Side-chain substitutions in a minibinder for a peptidoglycan domain protein

The target is a peptidoglycan domain protein from Gammaproteobacteria, and the chain used here may be one domain of it.

Target sequence: MNHRFNEAFEMLMGHEGGYVNHPNDPGGATCYGITERVARENGYTGVMRHLPLETARNIARRLWWDRYLCDDLPSSIALQIFDIAFNGGHPVRWLQLAIGVNADGIMGPLTLQAAHQADPRQVILRLNAYRLTYYTALKNWPHFGRGWANRVAGNLLRGAQ

Its binding site is mostly helical, with hydrophobic side chains, positively charged arginines and exposed backbone where a helix runs into a loop. The binder is a helical miniprotein of 63 residues.

Starting design: MTEDEKLLYNAAKILVPLVRNPQEAKDLEEIYEESLSKERFKTFRKFYDKFIKEHEAEMKKRQ

Computed backbone of the complex, before any changes:
């Protein structure tokens, strides 16, 4: 189970480079995909340039992997849910819509069971359609849309494998 | 239309064909209500409701 998370983290977050500080980024300085705001909210008090990789990994696991029960999802769907949780959106409700169960936003046993019975390719196509359409409607689409579109394209390619 | 209104129009136009039943239409609308400002949601909803009615009419024509 730690194996699946570690692969997802390396694929989606850990290799996004080290320290980045963009003046226009509302999240502040970023290291390993973790913004300064998120790091501070989760107990890191050190210099962001020196954020330990293991600290970033532990934060990501708790906030975006364990919170959404990604260990209990099929691997390809878990990766998609983890990425939506990290980048923003409605991971549980979009999953529920994609698999045709009550979209109450609660990752419960019926949702998990239906996720394991669904065709993962169809789920991933619908997840990324809901996701991309949602991003195009956001006020900041003109500023962030290229990045969001590239992220969605990458996740569609992962789903096609 | 303004550039912002075009964004909301296009999002609604793209989203509605994904809707398979009235409950999905409601659930997707609620996600946008939670995510957009009140003014932007009012504009989005105007387009969304129009496209939903057109979508439902198209579905009935195919029966």
């Amino acid at each position: 189970m730690n194996h699946r998370f570690n692969e997802a983290f390396e694929m989606l977050m850990g290799h996004e480079g080290g320290y980045v500080n963009h003046p226009n980024d509302p999240g502040g300085a970023t290291c390993y995909g973790i913004t300064e705001r998120v790091a501070r909210e989760n107990g890191y008090t050190g210099v962001m340039r020196h954020l330990p990789l293991e600290t970033a990994r532990n934060i990501a696991r708790r906030l975006w992997w364990d919170r959404y029960l990604c260990d209990d999802l099929p691997s390809s769907i878990a990766l998609q849910i983890f990425d939506i949780a990290f980048n923003g959106g409605h991971p549980v409700r979009w999953l529920q819509l994609a698999i045709g169960v009550n979209a109450d936003g609660i990752m419960g046993p019926l949702t998990l069971q239906a996720a394991h019975q669904a065709d993962p390719r169809q789920v991933i196509l619908r997840l990324n359609a809901y996701r991309l359409t949602y991003y195009t409607a956001l006020k900041n689409w003109p500023h962030f849309g290229r990045g969001w579109a590239n992220r969605v394209a990458g996740n569609l390619l992962r789903g096609a494998q | 239309m303004t550039e912002d209104e075009k964004l909301l129009y296009n999002a609604a136009k793209i989203l509605v064909p994904l809707v398979r039943n009235p409950q999905e239409a409601k659930d997707l609308e609620e996600i946008y209500e939670e995510s957009l400002s009140k003014e932007r949601f009012k504009t989005f909803r105007k387009f969304y409701d129009k496209f939903i009615k057109e979508h439902e009419a198209e579905m009935k024509k195919r029966q």

At the start, the binder's first helix lies along target Ala129, Thr133 and Ala137. Its second helix covers target Arg93, Leu97 and Tyr134, and its third reaches target Lys139. All structures and outcomes described here are computed, and none has been measured.

1. Changing binder leucine 7 to glutamine makes predicted binding stronger. In the first helix, the leucine rests against target Trp141 and Pro142. Glutamine gives up that contact and hydrogen bonds to the backbone of target Thr136 and Leu138, suggesting that this helix end is better served by a polar partner than by a hydrophobic one. The substitution is carried forward.

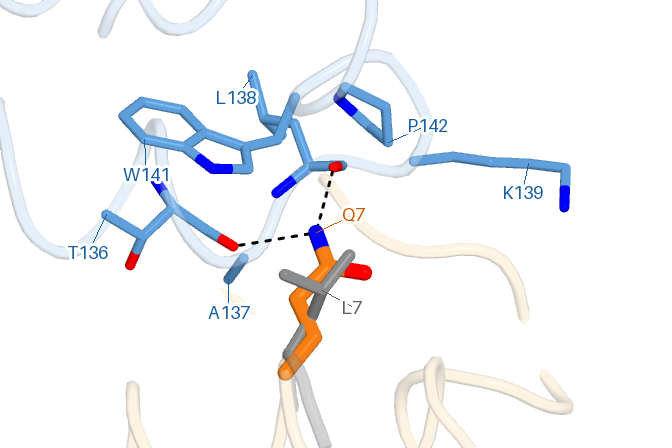
Leucine 7 to glutamine, with the old side chain in gray, the new one in orange and target residues, including Thr136, Leu138 and Trp141, in blue. Here and below, any dashes link polar atoms that lie close in one sampled model; the text follows the consensus of the predictions, so the two can differ.

2. With arginine 20 to aspartate, in the loop after the first helix, the design is predicted to bind worse. Binder Arg20 lies against target Arg126 despite their like charges and hydrogen bonds to the backbone of target Leu97. Aspartate replaces these contacts with a salt bridge to Arg126. Arginine's reach and backbone bond appear to be worth more than the charge match, and it stays.

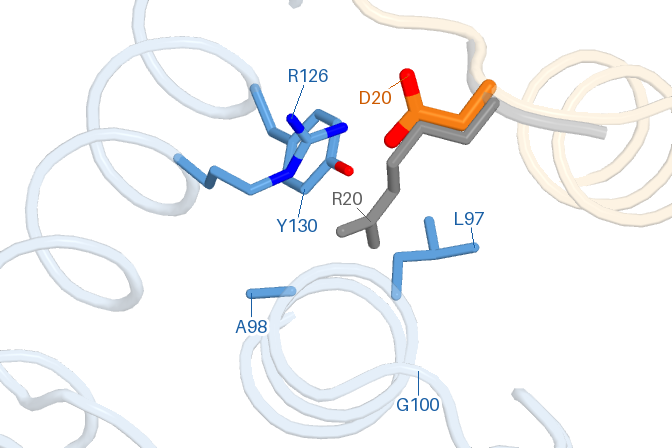
Arginine 20 to aspartate, near target Leu97 and Arg126.

3. A variant combining leucine 15 to lysine and leucine 18 to arginine ranks far lower than the best design so far. These first-helix leucines cover target Thr133, Ala129 and Tyr130, and after the change the model cannot place the binder reliably. Burying positive charges near target Arg126 is a plausible cost, though the substitutions cannot be judged separately.

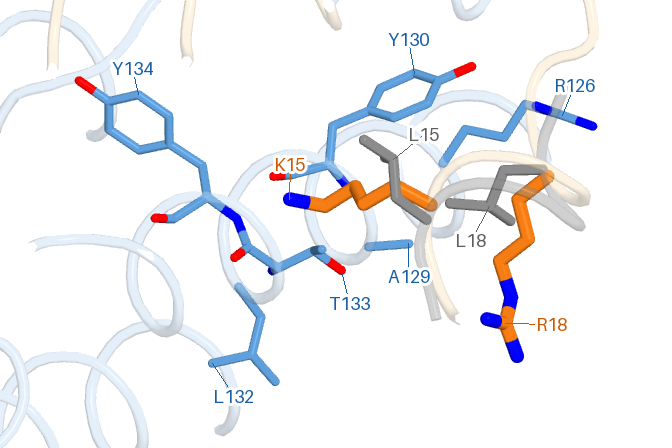
Leucine 15 to lysine and leucine 18 to arginine, laid onto the earlier design's pose beside target Arg126, Tyr130 and Thr133.

4. Glutamate 24 to isoleucine together with serine 35 to tryptophan leaves the design much less likely to bind, by the model. In the second helix, Glu24 touches target Leu97, while Ser35 hydrogen bonds to target His90 and Tyr134. The variant has no dependable bound arrangement. Tryptophan may be too large for the serine's polar niche, but the isoleucine could also contribute.

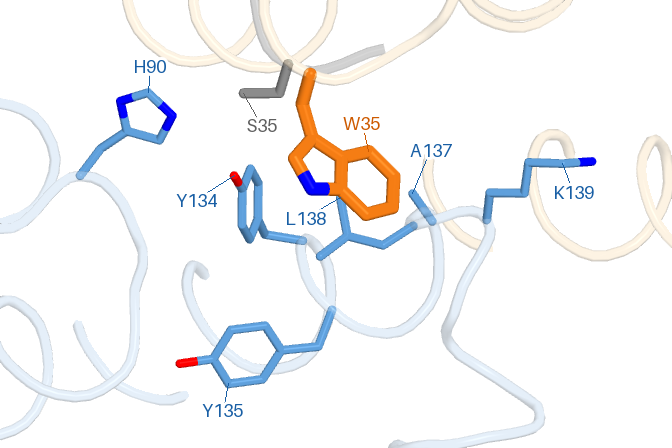
Serine 35 to tryptophan, overlaid on the earlier design's pose near target His90 and Tyr134.

5. The substitution of alanine 11 to leucine is predicted to be very damaging. Alanine fits against target Ala137, whereas leucine meets Thr133 instead. Elsewhere, binder Gln7 loses its hydrogen bond to target Leu138, Ser35 loses its bond to target His90, and Arg40 leaves target Lys139. Such scattered losses suggest that the first helix sits too close to the target here to admit a larger side chain.

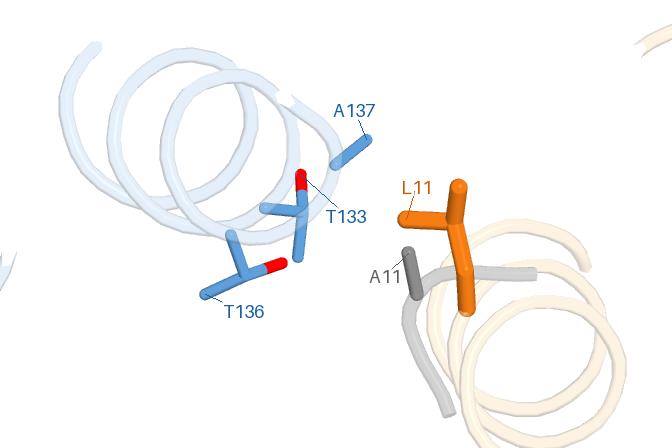
Alanine 11 to leucine, with target Thr133, Thr136 and Ala137.

6. Pairing arginine 20 to isoleucine with serine 35 to phenylalanine makes predicted binding much weaker. Neither new side chain can supply the hydrogen bonds that the old ones make to target Leu97, His90 and Tyr134. That loss may explain the result, but the modelled complex is too uncertain to show new contacts, and the blame cannot be divided.

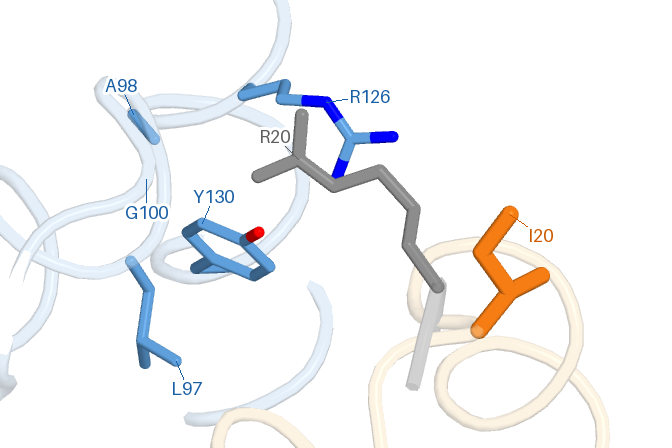
Arginine 20 to isoleucine, placed on the earlier design's pose beside target Leu97 and Arg126.

7. Changing arginine 40 to isoleucine, in the third helix, ranks far lower. Arginine hydrogen bonds to the backbone of target Ala137 and lies along Lys139, while isoleucine finds no lasting contact. Binder Leu15 picks up target Tyr130, but Gln7 loses its backbone bonds and Ala11 parts from target Ala137. Arg40 seems to help seat this whole end of the interface.

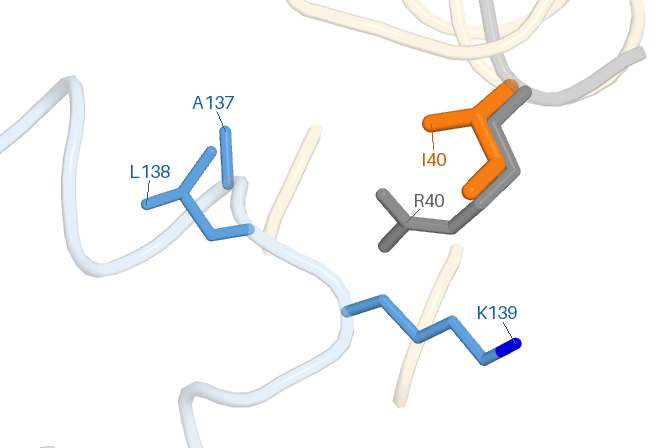
Arginine 40 to isoleucine, with target Ala137, Leu138 and Lys139.

8. With leucine 18 to valine, predicted binding is weaker. Leucine reaches target Ala129 and Tyr130, and its backbone hydrogen bonds to target Arg126. Valine only grazes Arg126, and binder Ala11 loses its contact with target Ala137. Both side chains are hydrophobic, so the difference probably lies in valine's shorter reach and different shape.

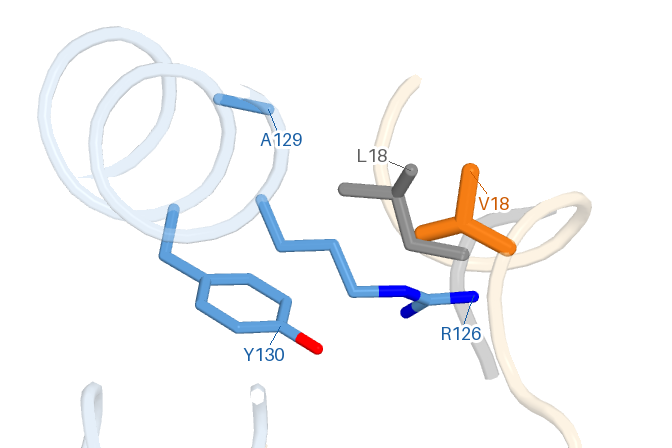
Leucine 18 to valine, beside target Arg126, Ala129 and Tyr130.

9. Glutamine 23 to lysine is predicted to be tolerated, with essentially no change in rank. The glutamine, in the second helix, has no consistent partner on the target, while lysine forms a hydrogen bond to target Asn102. A bond at the rim may add little because water competes for the same groups. The best design so far keeps Gln23.

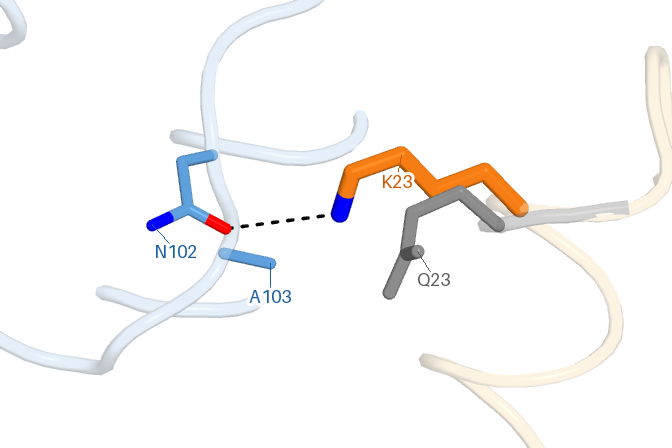
Glutamine 23 to lysine, near target Asn102 and Ala103.

10. The variant with isoleucine 14 to alanine is predicted to bind better. Either side chain only brushes target Thr133, so the local contact does not explain the gain. Elsewhere, binder Tyr32 gains a hydrogen bond to the backbone of Thr133 and binder Leu36 meets target Ala137, while Leu15 loosens from Thr133. Less bulk may let the helices settle differently. Ala14 joins Gln7 in the best design so far.

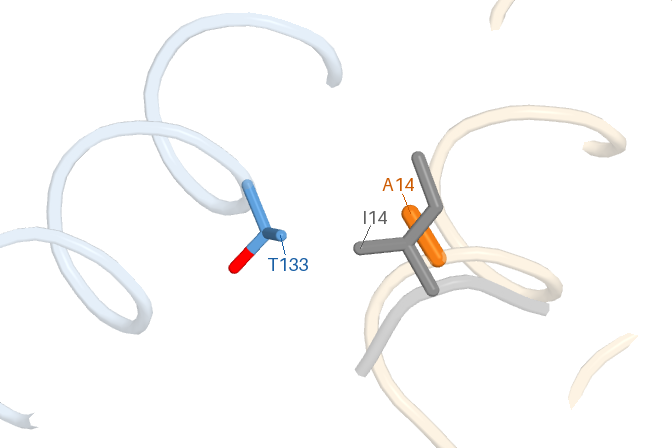
Isoleucine 14 to alanine, next to target Thr133.

11. Arginine 40 to glutamine makes the design less likely to bind, by the model. Glutamine makes only glancing contact with target Ala137 and Lys139, without arginine's backbone hydrogen bond, and the salt bridge from binder Glu30 to target Arg93 also disappears. Polarity alone seems insufficient here, perhaps because the position needs arginine's length or its charged tip.

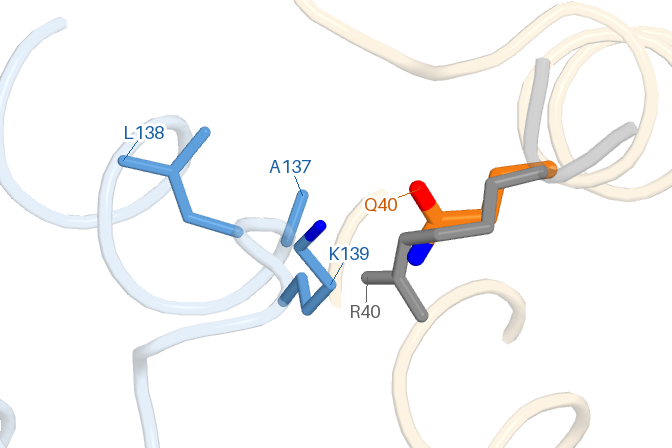
Arginine 40 to glutamine, beside target Ala137 and Lys139.

12. Together, glutamine 7 to phenylalanine and glutamate 24 to tyrosine are predicted to be highly damaging. Phenylalanine lies against target Thr136 and Ala137 without glutamine's hydrogen bonds, and position 24 leaves target Leu97 for a faint contact with Arg126. The binder shifts, bringing its Asp27 to target Tyr130 and taking its Leu18 away from target Arg126 and Ala129. Either aromatic ring could drive the movement.

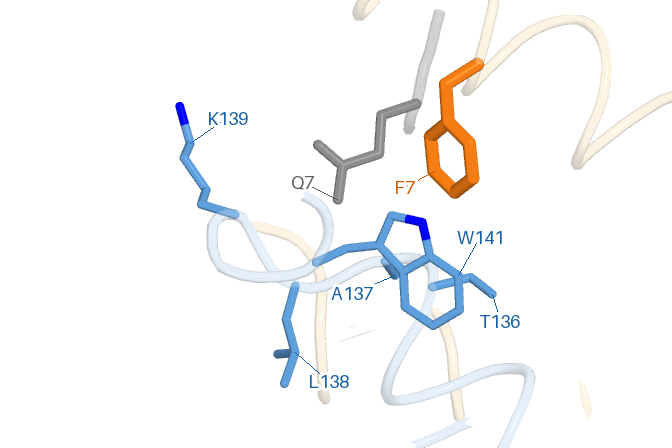
Glutamine 7 to phenylalanine, with target Thr136, Ala137 and Leu138.

13. Changing aspartate 27 to glutamate leaves predicted binding about the same. Both second-helix side chains touch target Leu97 and Ala103. The longer glutamate loses the salt bridge to target Arg93 but hydrogen bonds to the backbone of Ala103, in what looks like an even exchange. The substitution is not carried forward.

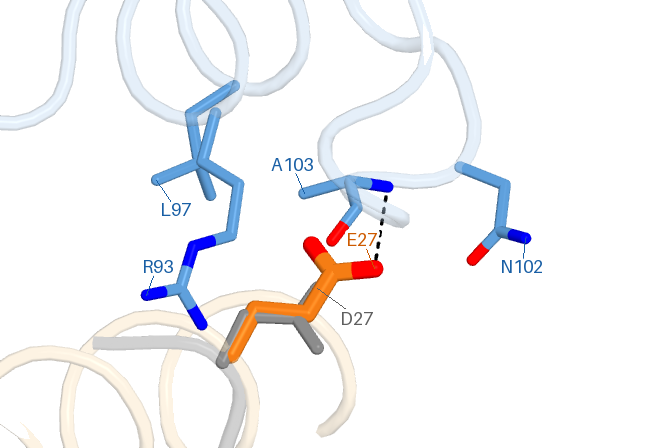
Aspartate 27 to glutamate, among target Arg93, Leu97 and Ala103.

14. A variant with leucine 15 to valine and aspartate 27 to valine ranks higher. Val15 sits against target Thr133, which the leucine only skims, and binder Ala14 closes in too, although Tyr32 loses its bond to that residue's backbone. Val27 gives up the salt bridge to target Arg93 but stays against Leu97 and Ala103, a nonpolar patch that plausibly suits it. The credit belongs to the pair, and both are kept.

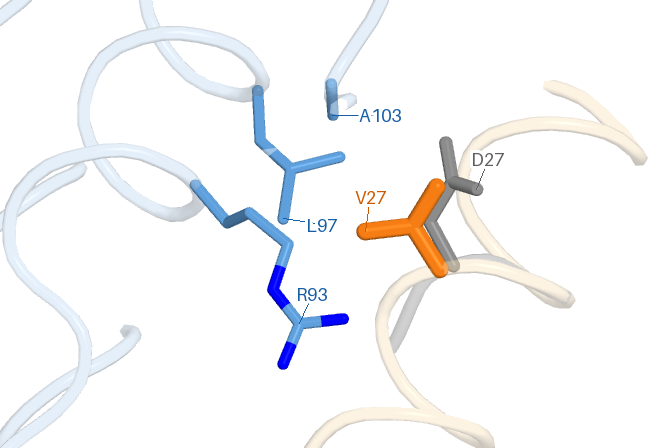
Aspartate 27 to valine, with target Arg93, Leu97 and Ala103.

15. With tyrosine 32 to tryptophan, the design is predicted to bind worse. From the second helix, tyrosine contacts target Tyr134 and Ala137 and hydrogen bonds to the backbone of Tyr134. Tryptophan extends to target Thr133 but lacks that bond, and binder Ile31 and Ser35 lose interactions with Tyr134. The larger ring appears to disturb its neighbors' fit.

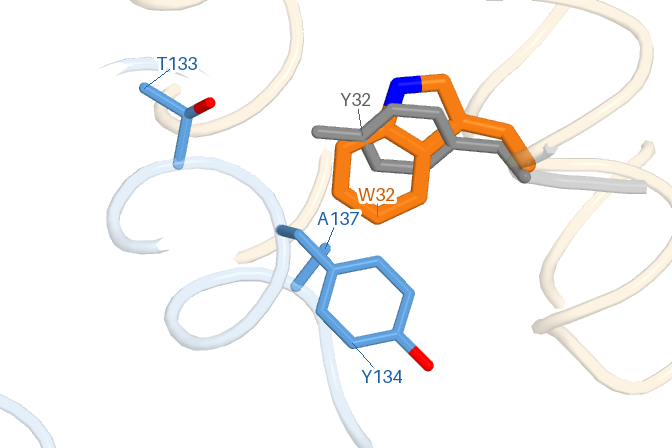
Tyrosine 32 to tryptophan, beside target Thr133, Tyr134 and Ala137.

16. Valine 15 to glutamate plus arginine 40 to leucine makes predicted binding far weaker. Glutamate hydrogen bonds to target Thr133 in place of valine's nonpolar contact. Leucine loses the backbone bond to target Ala137 and scarcely reaches Lys139. The result agrees with the earlier replacements of Arg40, though a charge at position 15 may add its own cost.

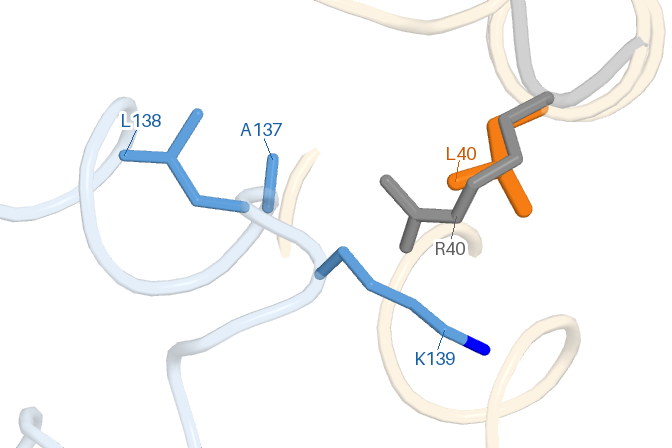
Arginine 40 to leucine, near target Ala137, Leu138 and Lys139.

17. The variant carrying alanine 14 to glycine ranks about level with the best design so far. Contact with target Thr133 fades at this position, while binder Tyr32 regains its hydrogen bond to the Thr133 backbone. Taken with the isoleucine result, this suggests that being small matters more here than making contact. Alanine is retained.

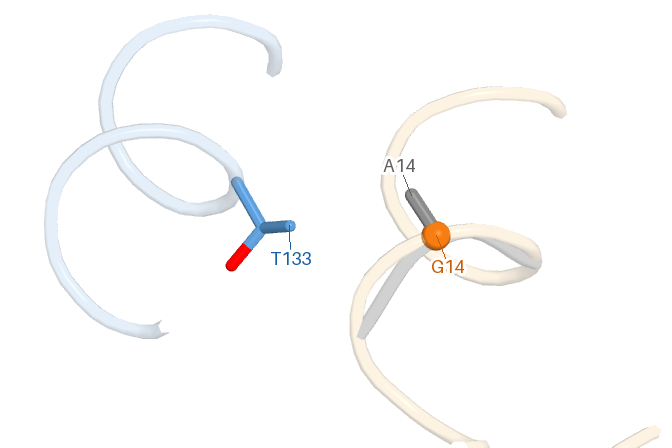
Alanine 14 to glycine, next to target Thr133.

18. Combining serine 35 to lysine with arginine 40 to serine gives a design that ranks lower. Lysine lies against target Tyr134 and Leu138 but lacks the serine's hydrogen bonds to His90 and Tyr134. Ser40 makes no persistent contact, and binder Leu36 leaves target Ala137. Losing Arg40 could account for the drop, so the effect of lysine alone remains unknown.

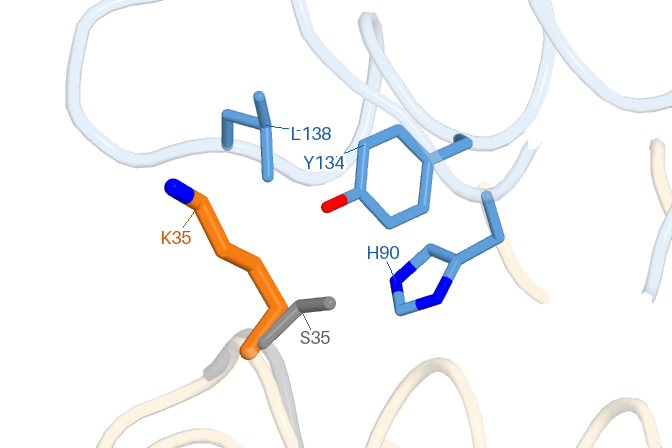
Serine 35 to lysine, with target His90, Tyr134 and Leu138.

19. With leucine 18 to glycine and arginine 40 to isoleucine, the design is much less likely to bind, by the model. Glycine keeps the backbone hydrogen bond to target Arg126 but has no side chain to cover Ala129 and Tyr130. Isoleucine hardly meets target Ala137 and Lys139. Binder Gln7 and Ala11 lose their contacts, as they do with Ile40 alone, so glycine's share of the damage is unclear.

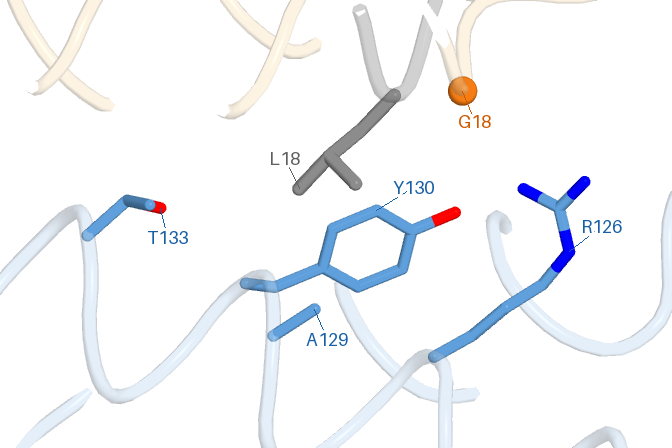
Leucine 18 to glycine, beside target Arg126, Ala129 and Tyr130.

The best design overall is variant 14, which carries leucine 7 to glutamine, isoleucine 14 to alanine, leucine 15 to valine and aspartate 27 to valine. It ranks far higher than the start, and its interface is predicted with confidence.

Final design: MTEDEKQLYNAAKAVVPLVRNPQEAKVLEEIYEESLSKERFKTFRKFYDKFIKEHEAEMKKRQ

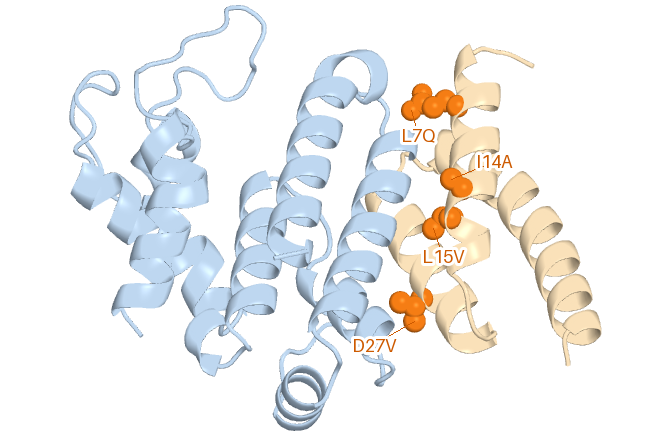
The final complex, with the target in pale blue, the binder in pale orange and the side chains that differ from the start as orange spheres.

Against this target, the predictions favor a binder that hydrogen bonds to exposed backbone. Binder Gln7 and Arg40 do this along target Thr136 to Leu138, Tyr32 at target Tyr134, and Arg20 at target Leu97. The evidence is broadest for Arg40, since every variant lacking it ranks lower.

Between these polar contacts, the predictions favor nonpolar side chains of well-matched size: alanine at binder position 11, alanine or glycine at 14, and leucine at 18 to reach target Ala129 and Tyr130. Valines at 15 and 27 are favored as a pair. A small polar serine at 35 appears to suit target His90 and Tyr134, although it is never varied alone. Binder Leu28 and Ile31 add hydrophobic contact, and Glu30 and Glu34 pair with target Arg93, but no variant tests them.

The changes to avoid, by the model, are extra bulk at binder positions 11, 14 and 32, a shorter side chain at 18, and trading away the backbone bonds of Arg20 or Arg40, even for an attractive-looking salt bridge.